The target is the NIF system FeS cluster assembly NifU N-terminal domain-containing protein from Marfavirus.

Target sequence: MKTVEIQRHIIAHVQVEVSNGYTQDLMIEVRGSTIFFRSRGKCTECNTMAAKAHAGKAINAAVALIPEMCDYERNEIGRLVLGLI

Starting antibody Fv, numbered sequentially along each chain: VH: EVQLVESGGGLVQPGGSLRLSCATSGYTFTSYVIHWMRQAPGKGLEWVAGIVPKFRLTSHNQRFMDRFTISVDKSTSTAYMQMNSLRAEDTAVYYCARLDVPYDNFAVKRFDVWGQGTLVTVSS VL: DIQMTQSPSSLSASVGDRVTITCRASQDIDDELNWYQQKPGKAPKLLIYYADRLQSGVPSRFSGSGSGTDYTLTISSLQPEDFATYYCQQVEATPWTFGQGTKVEIK

All structures and changes in binding described here are predictions, not measurements.

The first variant changes VH V to D at position 33, I to L at 51 and Y to V at 103. According to the structural model, this greatly decreases binding, and no reliable complex forms. In the parent sequence, VH V33 rests against target L80 and G83, and VH Y103 hydrogen-bonds to target R79, while VH I51 hardly meets the target. Burying a charge against a nonpolar helix face and losing that hydrogen bond could both be costly.

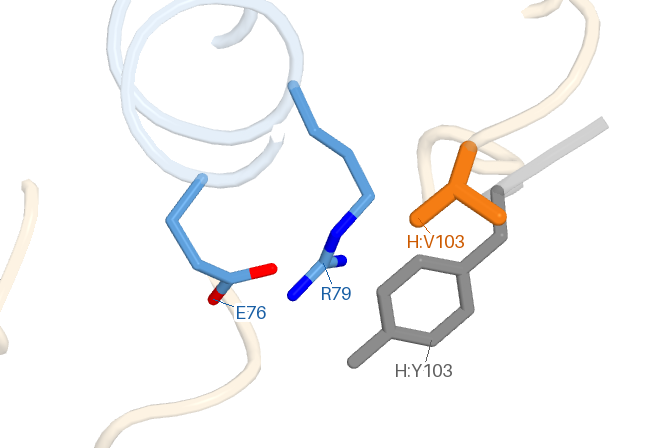
VH Y to V at position 103, overlaid on the parent pose near target E76 and R79, with the old side chain gray, the new one orange and target residues blue. Here and below, any dashes link polar atoms that lie close in one sampled model; a bond that most other predictions lack is treated as absent in the text.

The variant with VH L to M at position 57 and F to W at 106, set against the parent sequence, is predicted to be a much stronger binder. In CDR-H2, M57 keeps contact with target I10, A12, I28 and L84, and trades V30 for V81. In CDR-H3, W106 keeps the phenylalanine's contacts with target A55, N75, G78 and R79 and also reaches I59 and L82. The larger ring probably fills this helical site better, though the methionine may contribute too. Both changes enter the parent sequence.

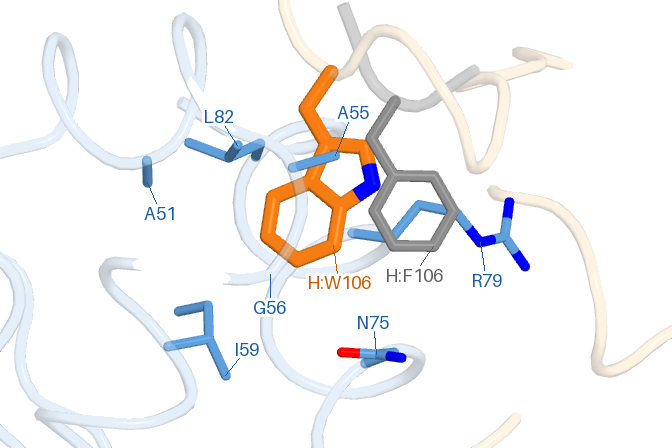
VH F to W at position 106, with target A55, I59, R79 and L82 among the surrounding residues.

In silico, changing VH F to R at position 55, L to P at 99 and P to Y at 102 should sharply lower affinity. The variant has no dependable placement on the target. VH F55 lies against target V14 and I77, a nonpolar patch that seems ill suited to arginine. VH L99 touches target G83, whereas VH P102 only grazes R79, and moving proline within CDR-H3 may reshape the loop. The parent sequence stays.

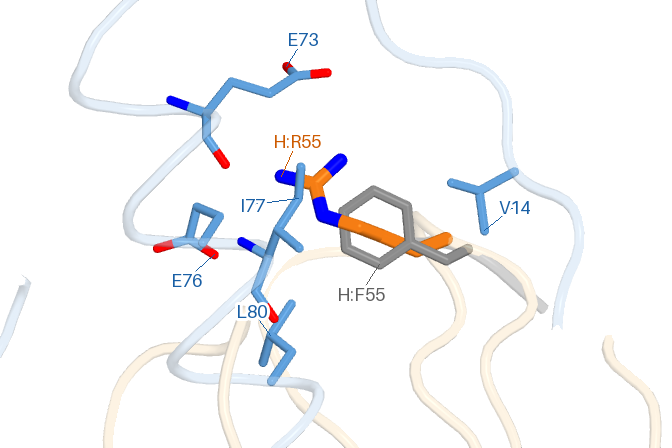
VH F to R at position 55, overlaid on the parent pose near target V14, E73 and I77.

Changing VH S to Y at position 59, L to P at 99 and Y to R at 103 is predicted to weaken binding severely, leaving the pose uncertain. VH S59 hydrogen-bonds to the backbone of target L84, where tyrosine may not fit. VH Y103 now contacts target E76 and R79, so an arginine there would face a like charge as well as an opposite one. The changes are dropped.

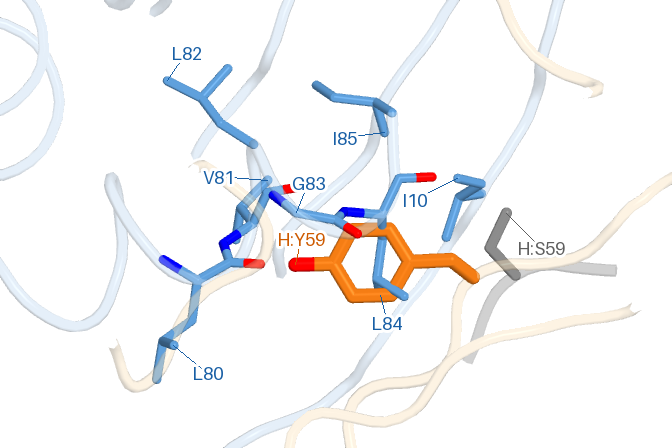
VH S to Y at position 59, overlaid on the parent pose near target I10, L84 and I85.

According to the structural model, changing VH I to R at position 51, M to I at 57 and L to F at 99 greatly decreases binding. No trustworthy pose emerges, so the reasons are tentative. Branched isoleucine may fit the pocket around target I10, I28 and V81 less well than flexible methionine, phenylalanine may crowd target G83, and arginine may disturb the antibody's own packing. None is kept.

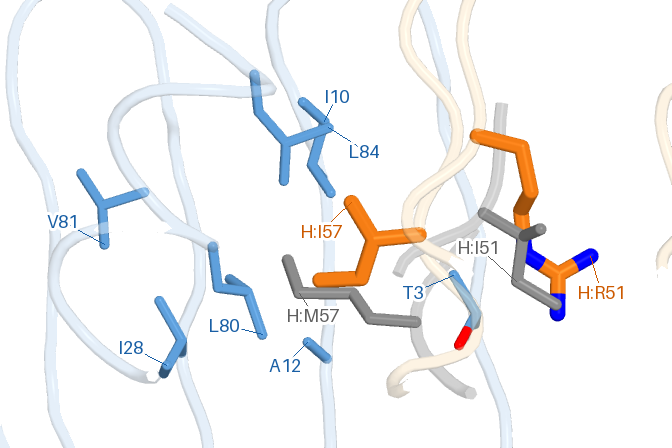
VH M to I at position 57 and I to R at 51, near target I10, I28, V81 and L84.

The variant with VH F to Y at position 55, VL T to I at 94 and VL W to F at 96 is predicted to be a stronger binder than the parent sequence. VH Y55 stays against target V14 and I77, and its hydroxyl adds a hydrogen bond to E73. In CDR-L3, I94 keeps the packing and backbone hydrogen bond with target I85 and also reaches R8. VL F96 retains target I85 but loses L84. Elsewhere, VH Y103 gains a hydrogen bond to target R79, and VH K109 gains one to the L82 backbone. The added polar contacts plausibly help, and all three changes carry forward.

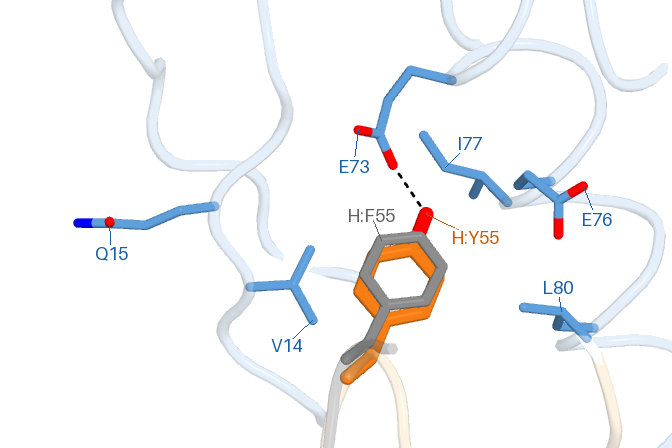
VH F to Y at position 55, beside target V14, E73 and I77.

In silico, changing VH S to P at position 59, Y to E at 103 and K to W at 109 should lower affinity substantially. The model cannot settle on a complex. Proline lacks the serine's hydroxyl for bonding to target L84, and glutamate brings a negative charge near target E76. Tryptophan removes the lysine's possible repulsion with target K52, but may also break its bond to L82. The parent sequence is retained.

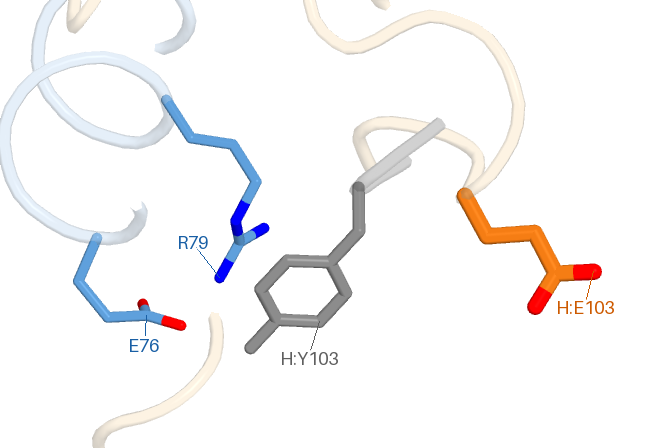
VH Y to E at position 103, overlaid on the parent pose beside target E76 and R79.

Changing VH Y to F at position 32, VH L to V at 99 and VL E to Q at 92 is predicted to improve binding. The direct contacts do not explain this. VH position 32 only skims target L80 either way, VH V99 draws back from G83, and VL Q92 keeps a backbone hydrogen bond to target K52 but loses the salt bridge. However, VH D100 gains a salt bridge with target R79 and VH K109 now touches G83, which suggests that CDR-H3 settles more favorably. This becomes the parent sequence.

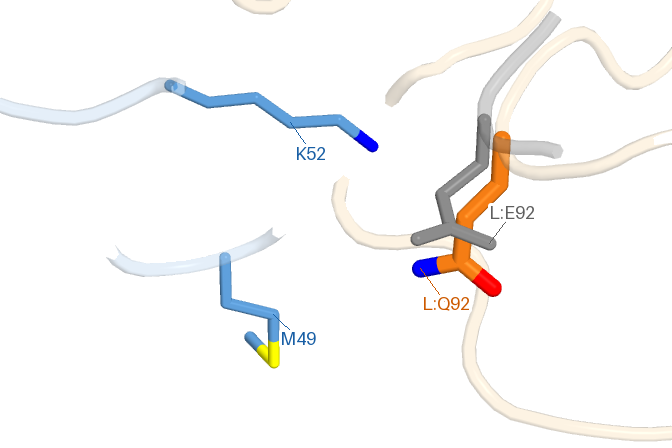
VL E to Q at position 92, near target M49 and K52.

According to the structural model, changing VH T to I at position 30, VH S to E at 59 and VL I to S at 94 strongly decreases binding, with no credible pose. VH T30 is peripheral. Glutamate at 59 would put a charge against target L84, and serine at 94 offers little to pack against target R8 and I85, so these are the likelier causes. The changes are discarded.

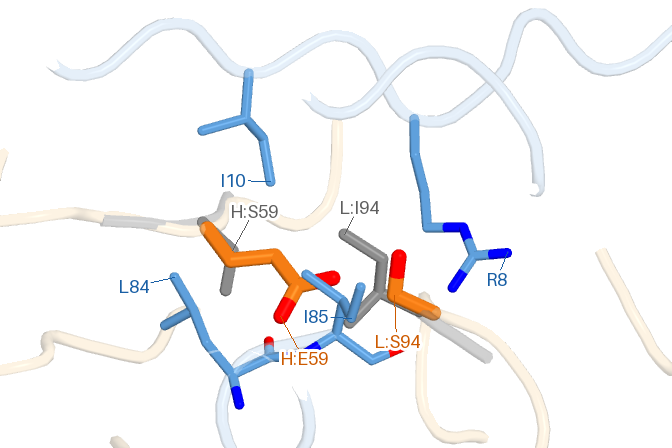
VL I to S at position 94 and VH S to E at 59, overlaid on the parent pose near target R8, I10, L84 and I85.

The variant with VH T to S at position 30, S to Q at 31 and K to F at 54, set against the parent sequence, is predicted to be a much weaker binder. In CDR-H1, position 30 remains marginal and Q31 preserves the backbone hydrogen bond to target R79. VH F54, though, gives up the lysine's salt bridge with target E73 and its packing on L80, and merely brushes that area. VL I94 also loses its backbone bond to target I85. The lost charge pair is a plausible cause, and the variant is set aside.

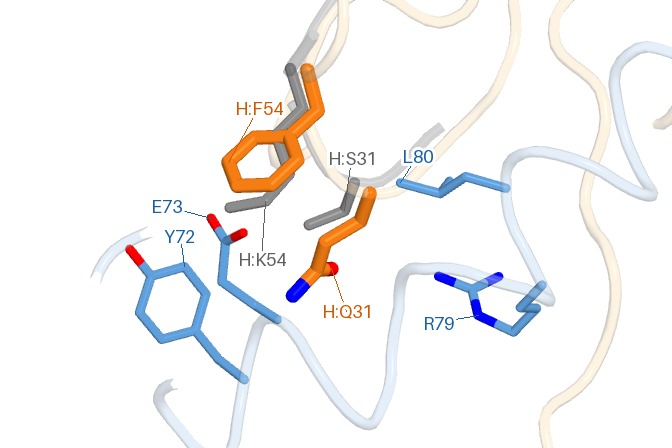
VH K to F at position 54 and S to Q at 31, with target Y72, E73, R79 and L80.

In silico, changing VH D to R at position 100 and Y to S at 103 should lower affinity sharply, and the pose becomes unreliable. Both parent residues engage target R79. Arginine would turn a salt bridge into a repulsion, and serine is probably too short to span target E76 and R79 as tyrosine does. Neither is kept.

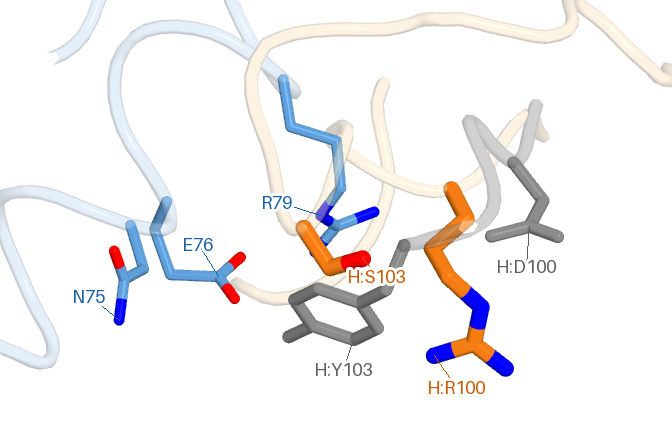
VH Y to S at position 103 and D to R at 100, overlaid on the parent pose near target N75, E76 and R79.

Changing VH S to N at position 59, VH P to A at 102 and VL F to I at 96 is predicted to weaken binding greatly. VH N59 keeps the bond to the target L84 backbone and adds contact with I10, while VH A102 stays marginal. VL I96 no longer holds target I85, and CDR-H3 loses packing against target K52, E76 and G83. Removing the ring at 96 may loosen the interface, although the other changes cannot be excluded. The parent sequence stands.

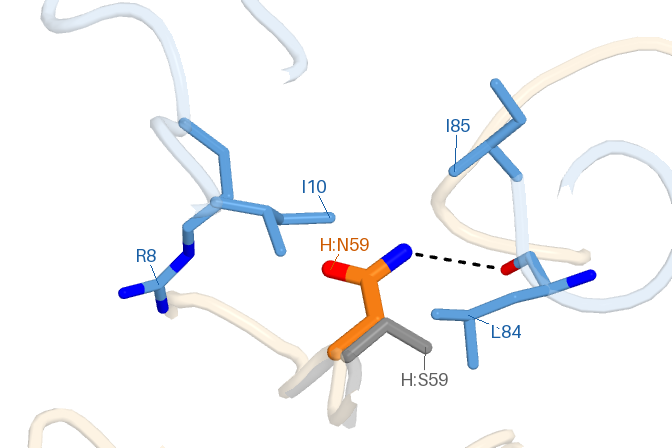
VH S to N at position 59, near target R8, I10, L84 and I85.

According to the structural model, changing VH V to N at position 52, K to S at 109 and R to A at 110 greatly decreases binding. No well-defined complex remains. VH V52 sits against target L80 and L84, a poor setting for a polar amide, and serine at 109 probably cannot reach target L82 and G83. VH R110 has no stable target contact, so any effect there is likely indirect. All three are dropped.

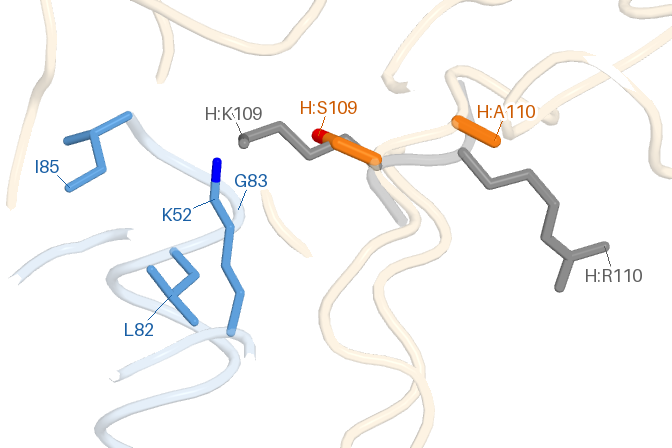
VH K to S at position 109 and R to A at 110, overlaid on the parent pose near target K52, L82 and G83.

The variant with VH Y to H at position 55, T to L at 58 and Y to F at 103 is predicted to be a weaker binder than the parent sequence. VH H55 keeps target V14 and I77 but loses E73. VH F103 leaves target E76 and R79 for N75. VH position 58, previously marginal, now touches target T3, and VL I94 loses its backbone bond to target I85. The result suggests that the tyrosine hydroxyls matter, and the parent sequence is unchanged.

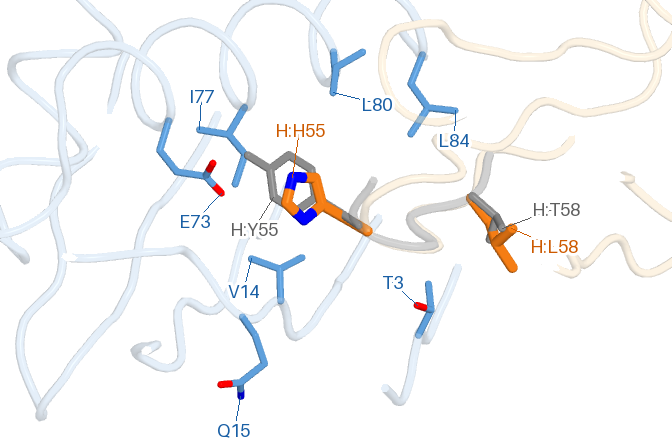
VH Y to H at position 55 and T to L at 58, with target T3, V14, E73 and I77.

In silico, changing VH S to V at position 59 and Y to Q at 103 should lower affinity. VH V59 still touches target L84 but loses the hydrogen bond. VH Q103 lies against target R79 without the tyrosine's bonds to it or to E76, and the backbone bond between VL I94 and target I85 is again absent. Packing alone seems not to make up for these bonds, and neither change is adopted.

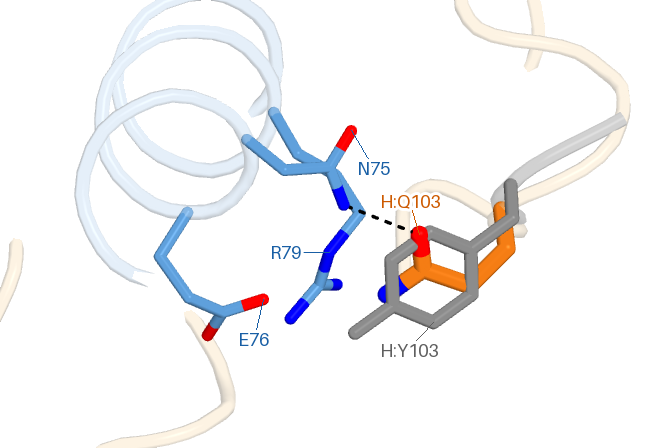
VH Y to Q at position 103, beside target N75, E76 and R79.

Changing VH S to D at position 31, G to S at 50 and K to R at 54 is predicted to weaken binding severely, with no convincing pose. The old contacts do not clearly explain this, since VH S31 binds target R79 through its backbone and arginine preserves the charge facing target E73. VH G50 lies at the edge of target L84 and may have no room for a side chain. The parent sequence stays.

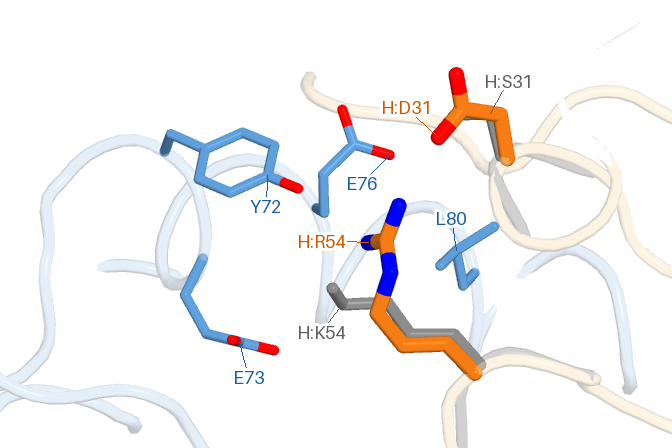
VH K to R at position 54 and S to D at 31, overlaid on the parent pose near target Y72, E73, E76 and L80.

The best design overall is predicted to bind far better than the starting one, with a confidently modelled interface. It carries VH Y to F at position 32, F to Y at 55, L to M at 57, L to V at 99 and F to W at 106, plus VL E to Q at 92, T to I at 94 and W to F at 96.

Final sequence: VH: EVQLVESGGGLVQPGGSLRLSCATSGYTFTSFVIHWMRQAPGKGLEWVAGIVPKYRMTSHNQRFMDRFTISVDKSTSTAYMQMNSLRAEDTAVYYCARVDVPYDNWAVKRFDVWGQGTLVTVSS VL: DIQMTQSPSSLSASVGDRVTITCRASQDIDDELNWYQQKPGKAPKLLIYYADRLQSGVPSRFSGSGSGTDYTLTISSLQPEDFATYYCQQVQAIPFTFGQGTKVEIK

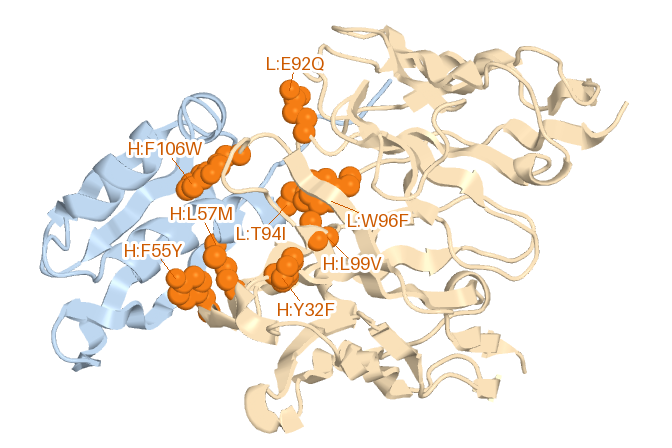
The whole final complex, with the target pale blue, the binder pale orange and side chains that differ from the start shown as orange spheres.

Because every variant combines changes, the preferences at single positions are inferences. The predictions favor a binder that covers the target's C-terminal helix and neighboring strands with nonpolar side chains. VH V33 and V52 lie over target L80 and L84, a flexible M57 reaches target I10, I28 and V81, and a large aromatic, W106, fits among target A55, I59 and L82. VL I94 and F96 cover target I85.

Around this core, the predictions favor well-placed polar groups. VH K54 and Y55 pair with target E73, VH Y103 bonds to target E76 and R79, and VH D100 complements the charge of R79. VH H35, S59 and K109 hydrogen-bond to the target backbone from L82 to L84. The predictions disfavor variants that put charge on the nonpolar patches, place a positive residue beside target R79, replace VH S59 or Y103, put proline or phenylalanine at VH 99, or remove the ring at VL 96.